# Mutations in a minibinder against Ralstonia solanacearum biotin carboxyl carrier protein

A loop methionine, next to the lysine that normally carries biotin, is the most distinctive residue of this site on the acetyl-CoA carboxylase biotin carboxyl carrier protein of Ralstonia solanacearum. The binder is a three-helix design of 83 residues. All structures and binding effects here are computed, and none has been measured.

Target: GGALPPPAAWAAAAVQQSSQSQTQPQPVAAAPQQRELLAPMFGVVHLRPAPGEPVFVQPGQTVQAGQTVCVIEAMKVFNAVVAEHDGTVEAVLVESGTEVEAGQPLFRFA

Starting binder: DEIREYYEELAKLDEQNLYSIQEYLEILGAGGEPPEEMPPPFDEEFLRALMEEEFTIEELEENIRKYRKNLEYLRRWIREHEQ

Here is the predicted structure of the unmutated complex.
């Protein structure tokens, strides 16, 4: 049973920025949380739901936490990879059909 | 956190699949027949898919190693996001 929660049920969740940076009014140092989404499992990455379909996400696209960004196939089982945080996709670090390992970076977010 | 719950579900599924593959491999490696009963809770659909694919022993051993790495990653992730 790989029943996923419906992703739309939490789209209203507020982003809580509790970074208590009381540093100078120059908050640029807080910006470089490089948020790489790492593969939670091994398998073959599919960036599209099916051949001939558009990709789940593109560079420049804004996503919400819980939104599917690709799927990983292992032993005929397809598991969704979901965004861990709200954000904007900056780069896609893998190509469709590539075999990945758990912990391997898949996406970079702005 | 819904993401943590999802990763916990993935880890549970991984544990079940790993258990099923290990039991199946032990039967094949011993040259024996499948057991008459399997301990519950056993994912019968996953086992049936394994048997239909006719994976080799080597393929099963490789998948066991990969599922163990999944569990290591997921458990570390979950632990790091508790505290």
């Amino acid at each position: 049973g790989g029943a996923l929660p419906p992703p739309a049920a939490w789209a209203a969740a507020a982003v809580q920025q509790s970074s208590q940076s009381q540093t100078q009014p120059q908050p640029v140092a807080a910006a470089p949380q490089q948020r790489e989404l790492l593969a939670p499992m091994f398998g073959v990455v599919h960036l599209r739901p099916a051949p001939g379909e558009p990709v789940f996400v593109q560079p420049g696209q804004t996503v919400q936490a819980g939104q599917t960004v690709c799927v990983i196939e292992a032993m005929k089982v397809f598991n969704a990879v979901v965004a861990e945080h709200d954000g904007t996709v900056e780069a896609v670090l893998v190509e469709s059909g590539t075999e990945v390992e758990a912990g391997q970076p898949l996406f970079r977010f702005a | 956190d819904e993401i943590r719950e999802y990763y916990e579900e993935l880890a549970k599924l991984d544990e079940q699949n790993l258990y099923s593959i290990q039991e199946y491999l032990e039967i094949l490696g011993a040259g024996g027949e499948p057991p008459e009963e399997m301990p519950p809770p056993f994912d019968e659909e996953f086992l049936r898919a394994l048997m239909e694919e006719e994976f080799t022993i080597e393929e099963l051993e490789e998948n066991i190693r990969k599922y163990r790495k999944n569990l290591e990653y997921l458990r570390r992730w979950i632990r790091e996001h508790e505290q």

At the start, binder residues I21, L50, F55, N63 and Y67 surround target M75. Binder L10, N70, Y73 and L74 cover a second target loop, P40–M41–F42, while binder Y7 and W77 hydrogen-bond to target E84. Each mutant is made from the baseline, the best design so far, and replaces it only if predicted binding improves.

## N17H+N70D

N17H+N70D is expected to enhance affinity and becomes the baseline. In helix 1, H17 rests against target V77, whereas the asparagine had no stable partner. In helix 3, D70 preserves the packing on target M41 and F42 and the hydrogen bond to the F42 backbone. The added histidine contact may explain the gain, but neither mutation is tested alone.

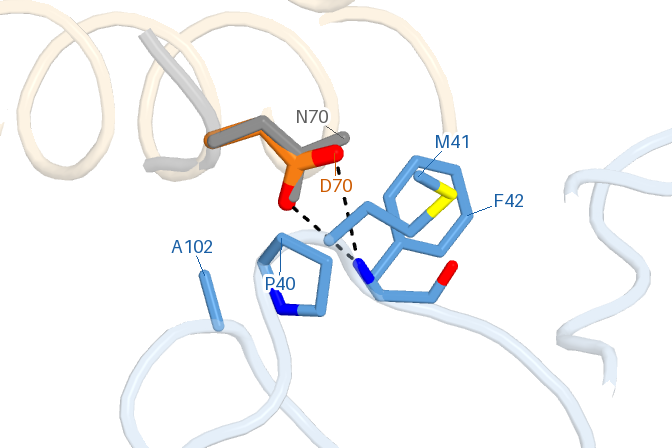
Binder N70D beside target P40, M41, F42 and A102, with the old side chain gray, the new one orange and target residues blue. The close-ups each come from a single predicted structure, whose polar contacts are dashed; only those that persist from model to model count as bonds in the text.

## Y6R+Y67F

With Y6R+Y67F, predicted binding is much weaker. R6 in helix 1 still touches target V82 but lacks the tyrosine's hydrogen bond to the target A80 backbone. F67 in helix 3 retains contact with target F42 and M75. The lost bond is a plausible cause, although removing the Y67 hydroxyl may also matter.

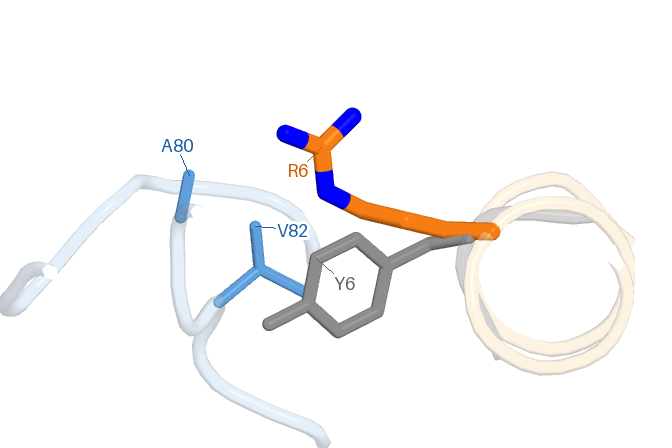
Y6R near target A80 and V82, with the old binder superposed on the new pose.

## L10A+L74H

L10A+L74H is predicted to be strongly deleterious. Alanine in helix 1 gives up the leucine's contacts with target P40 and M41, and H74 in helix 3 trades packing on P40 for a hydrogen bond to its backbone. The binder shifts, separating its F46 from target V77 and breaking its E53 salt bridge to target K76. The proline loop appears to need nonpolar cover.

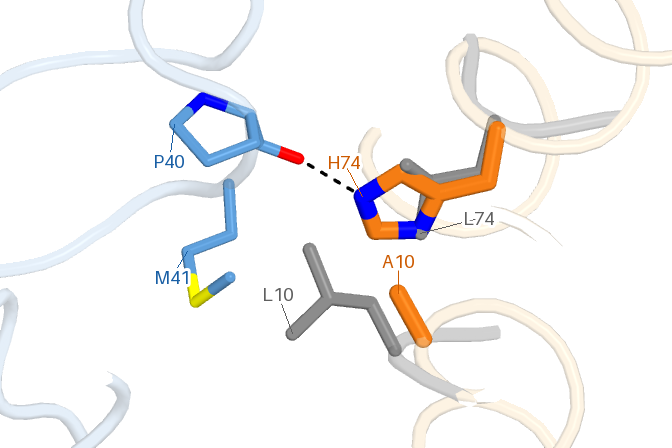
L10A+L74H near target P40 and M41, with the old binder superposed on the new pose.

## L10E+N63P

L10E+N63P makes the modelled interaction much weaker. The binder cannot be placed reliably, so its new contacts are unknown. Glutamate puts a charge where leucine covered target P40 and M41, and proline may distort helix 3 where asparagine met target M75. Either could be responsible.

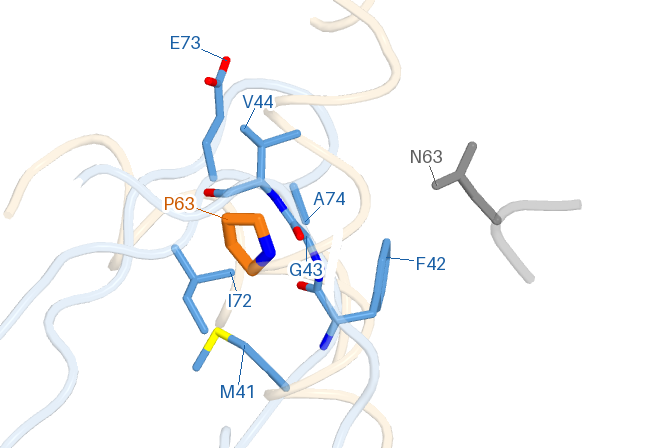
N63P overlaid on the earlier pose, near target M41, F42, V44, I72 and A74.

## D14Q+Y73F

Predicted binding with D14Q+Y73F is stronger, and both mutations are carried forward. Q14 in helix 1 grazes target M41 and N79, where aspartate made no lasting contact. F73 in helix 3 keeps target P40, A102 and G103 and adds L38, though packing lapses between binder Y7 and target P40, and between binder D70 and target F42. Shedding a charge and a hydroxyl may suit this largely nonpolar surface.

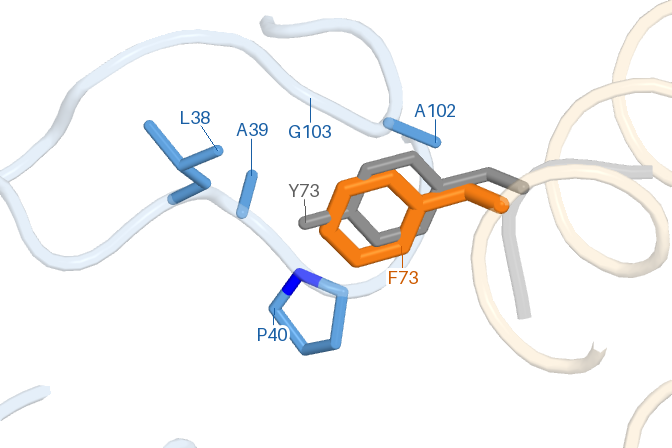
Y73F beside target L38, A39, P40, A102 and G103.

## A49M+E53P

A49M+E53P is predicted to be neutral. In helix 2, M49 lies against target K76 as alanine did, while P53 loses the glutamate's packing and salt bridge to that lysine. Binder E54 forms a salt bridge to it instead, which may compensate.

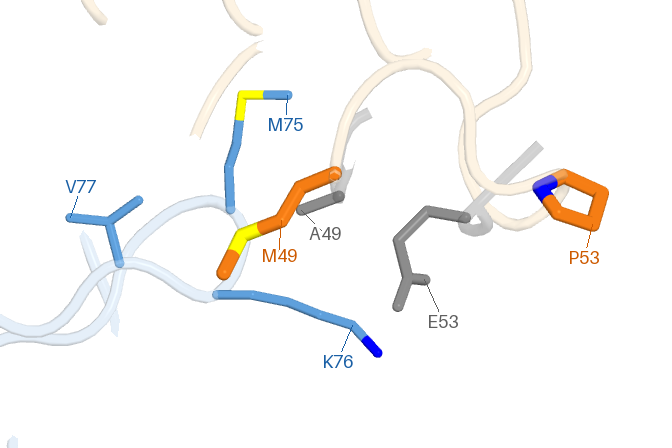
A49M+E53P near target M75, K76 and V77.

## A49Q+K66M

A49Q+K66M leaves predicted affinity essentially unchanged. Q49 only brushes target M75 and K76, whereas alanine sat against K76. In helix 3, M66 keeps the lysine's contact with target F42 and reaches target E101, and binder D70 regains its packing on F42. These small changes may offset one another.

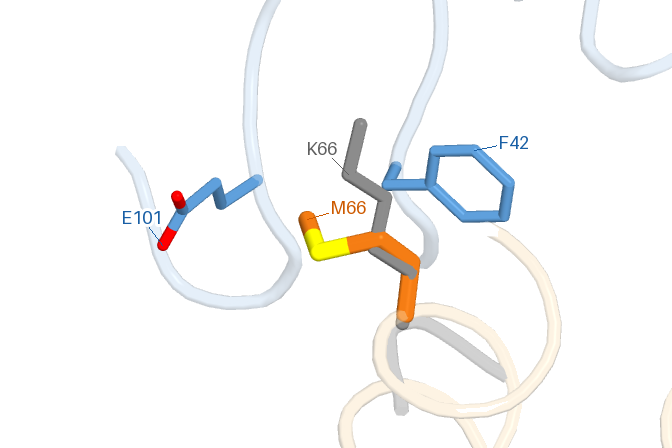
K66M beside target F42 and E101.

## L13Q+A49I

L13Q+A49I is predicted to be beneficial, and the pair joins the baseline. In helix 1, Q13 hydrogen-bonds to target strand residue N79, which leucine scarcely reached. I49 keeps the alanine's contact with target K76 and offers more nonpolar surface to the lysine's aliphatic stem. Both changes make chemical sense, but their contributions cannot be separated.

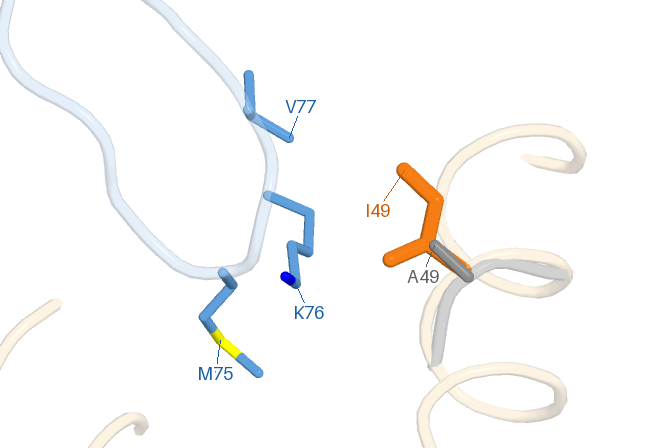
A49I near target M75, K76 and V77, with the old binder superposed on the new pose.

## N63I+E82R

For N63I+E82R, the modelled interaction is about as strong as before. I63 meets target M75 as asparagine did, and position 82, near the binder's C terminus, stays off the interface. Binder E53 and K69 gain salt bridges to target K76 and E101. Possibly balancing this, binder I21 and F46 lose target M75 and V77, and binder K66 loses its bridge to target E99.

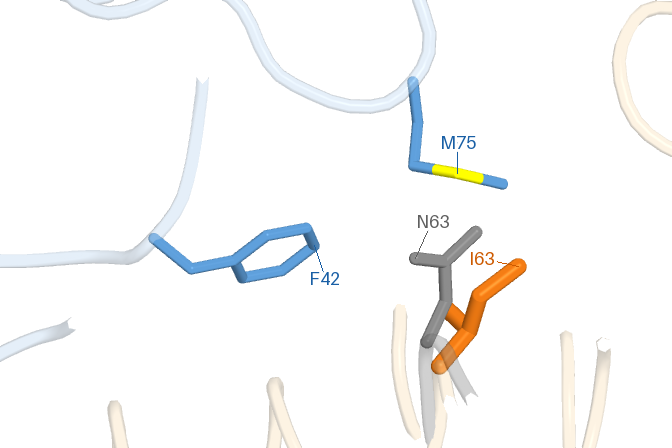
N63I beside target F42 and M75.

## D1G+K69R

D1G+K69R is not expected to alter affinity appreciably. The binder's first residue has no stable target contact in either form. In helix 3, lysine skims target E101 and A102 and arginine skims only A102, suggesting a peripheral position.

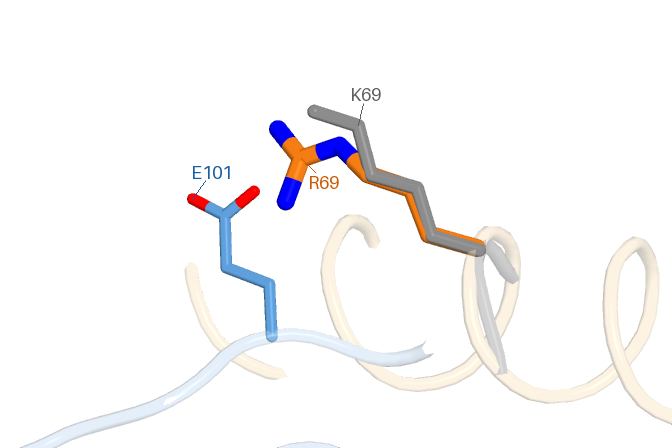
K69R near target E101.

## A11L+F42Y

The binder mutations A11L+F42Y have little effect on predicted binding. Position 11 in helix 1 and position 42 in a binder loop engage the target neither before nor after. Binder Y7 regains contact with target P40, without evident benefit.

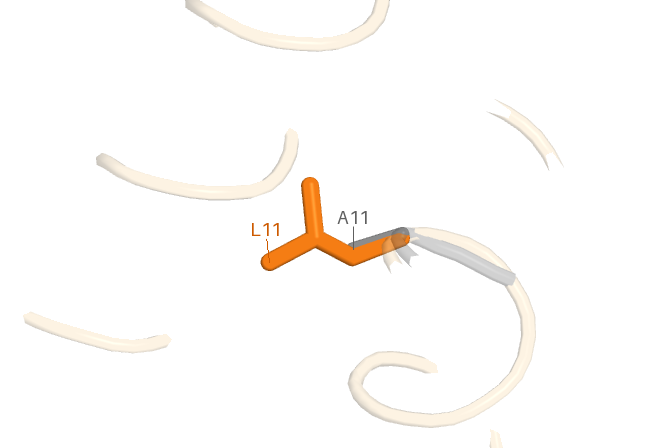
A11L, with no target residue near enough to be drawn.

## L50M+L74N

L50M+L74N is expected to reduce affinity. M50 in helix 2 makes fuller contact with target M75 than leucine did, while N74 replaces packing on target P40 with a backbone hydrogen bond. As with H74, a polar bond seems a poor substitute for leucine on the proline ring, though M50 may share the cost.

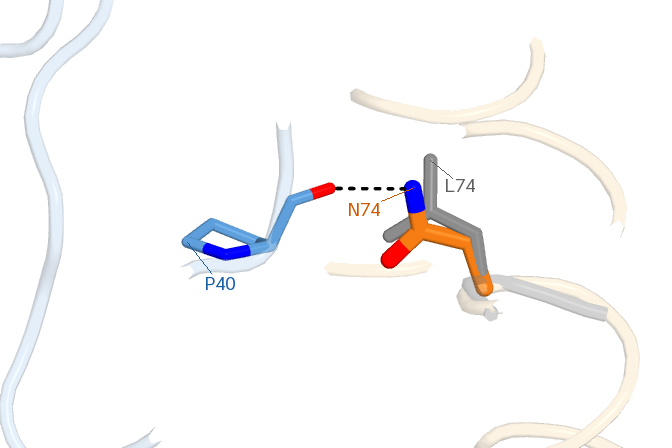
L74N beside target P40.

## N63W+D70Y

With N63W+D70Y, the modelled interaction gets far weaker, and no dependable arrangement of the complex emerges. N63 lay against target M75, while D70 touched target M41 and hydrogen-bonded to the target F42 backbone. Two large aromatics may crowd this face of helix 3, but there are no new contacts to confirm it.

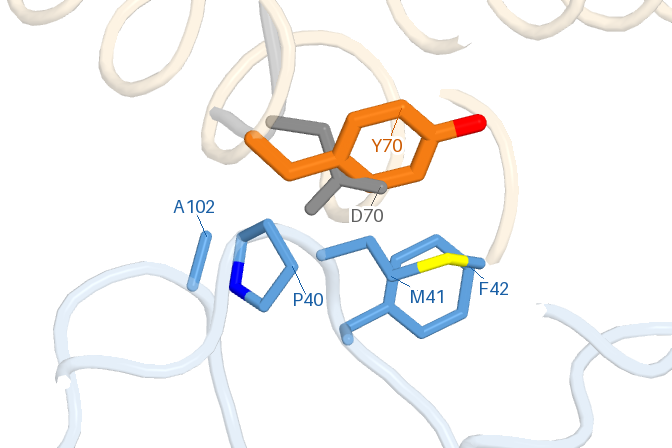
D70Y near target P40, M41, F42 and A102.

## D43L+L60E

D43L+L60E is predicted to be deleterious. Binder loop position 43 stays clear of the target, position 60 in helix 3 remains in marginal contact with target M75, and binder K69 gains a salt bridge to target E101. The contacts do not explain the loss.

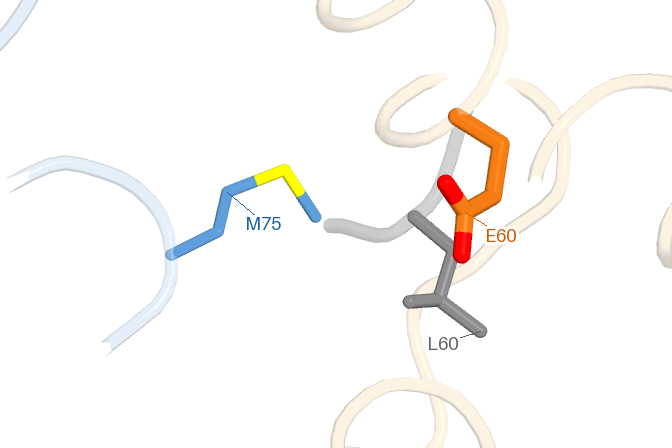
L60E near target M75.

## E44M+L74A

After E44M+L74A, predicted binding is weaker. Position 44 in helix 2 has no consistent target partner either way, whereas A74 loses the leucine's contact with target P40. Renewed packing of binder Y7 and D70 on target P40 and F42 does not make up the difference. Together with the H74 and N74 mutants, this suggests that L74 matters, although it is never changed alone.

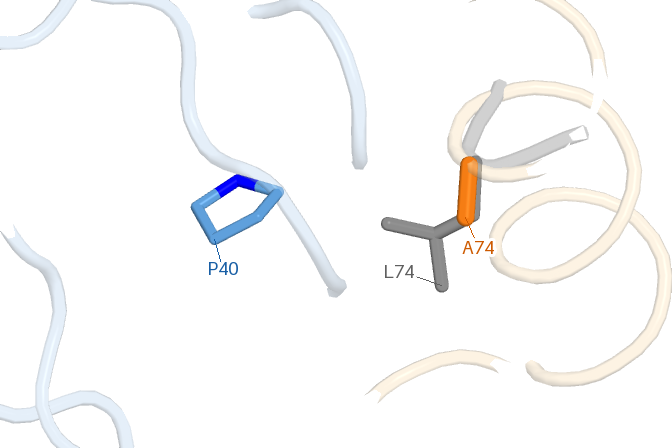
L74A beside target P40.

## F42Y+N63I

Combining binder F42Y+N63I is predicted to be neutral. Y42 remains off the interface, and I63 again preserves contact with target M75. Binder E53 and K69 gain salt bridges to target K76 and E101, while binder I21 and E53 lose packing on target M75 and K76. Position 63 appears to tolerate isoleucine.

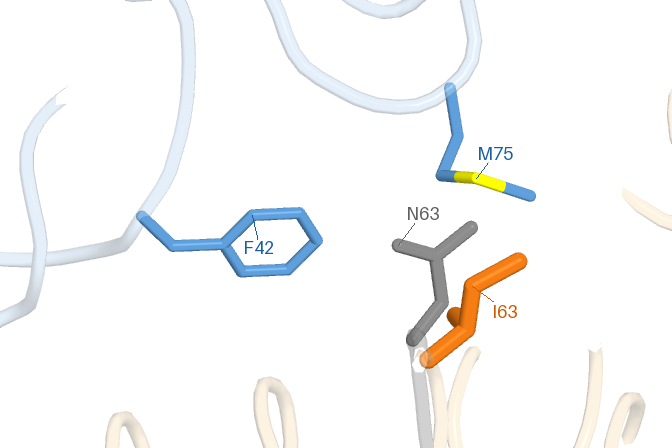
N63I near target F42 and M75.

## Q16M+D70E

Q16M+D70E keeps expected affinity near the baseline. Position 16 in helix 1 makes no persistent target contact. E70 retains the aspartate's packing on target M41 and its bond to the target F42 backbone, and adds packing on F42 and A102, while binder Y6 loses packing on target A80. The longer acid apparently does the same job.

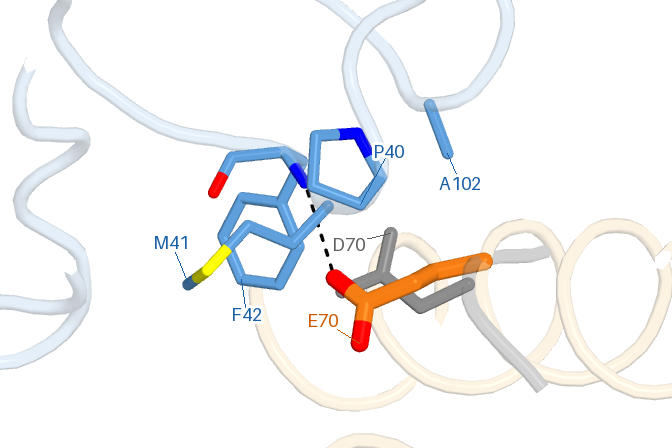
D70E beside target P40, M41, F42 and A102.

## Y7I+K66H

With Y7I+K66H, predicted binding is much the same. I7 in helix 1 loses the tyrosine's hydrogen bond and packing with target E84. H66 stays against target F42 but lacks the lysine's salt bridge to target E99. These polar links seem dispensable, though restored packing of binder D70 on target F42 may partly compensate.

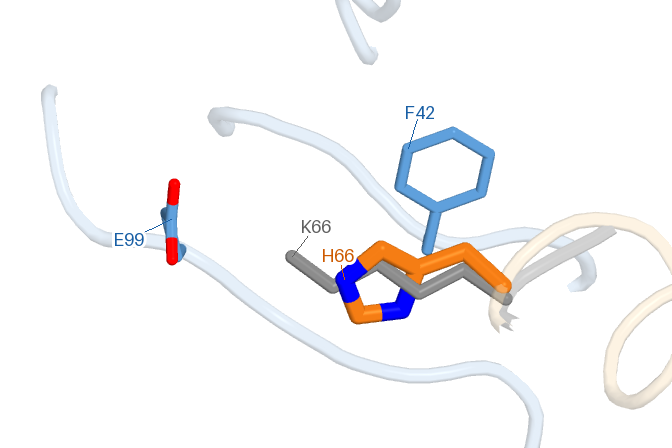
K66H beside target F42 and E99.

## The final design and what the target favors

The best design carries L13Q+D14Q+N17H+A49I+N70D+Y73F. Its predicted binding is much stronger than that of the starting binder, and its interface is modelled with confidence.

Final binder: DEIREYYEELAKQQEQHLYSIQEYLEILGAGGEPPEEMPPPFDEEFLRILMEEEFTIEELEENIRKYRKDLEFLRRWIREHEQ

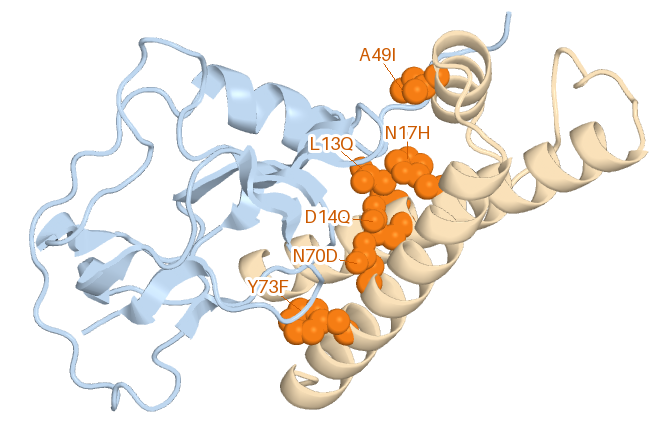
The final complex, with the target pale blue, the binder pale orange and side chains that differ from the start as orange spheres.

The predictions favor nonpolar cover for two target loops. Binder L10, F73 and L74 lie over target P40 and its neighbors. Binder I21, F46, F55 and Y67 surround target M75, with I49 against K76. Position 63 also meets M75 and accepts asparagine or isoleucine.

Around these patches, the favored designs have Y6 hydrogen-bonded to the target A80 backbone, and aspartate or glutamate at position 70 bonded to the target F42 backbone. Along helix 1, they place Q13 and Q14 near target N79 and H17 on target V77. Individual salt bridges appear to matter less.

The predictions argue against small or polar replacements for binder L10 and L74, even when these add a hydrogen bond. Arginine at binder position 6, proline or tryptophan at 63, tyrosine at 70 and the D43L+L60E pair are also disfavored, with the caveat that every one of these mutations is judged alongside a second.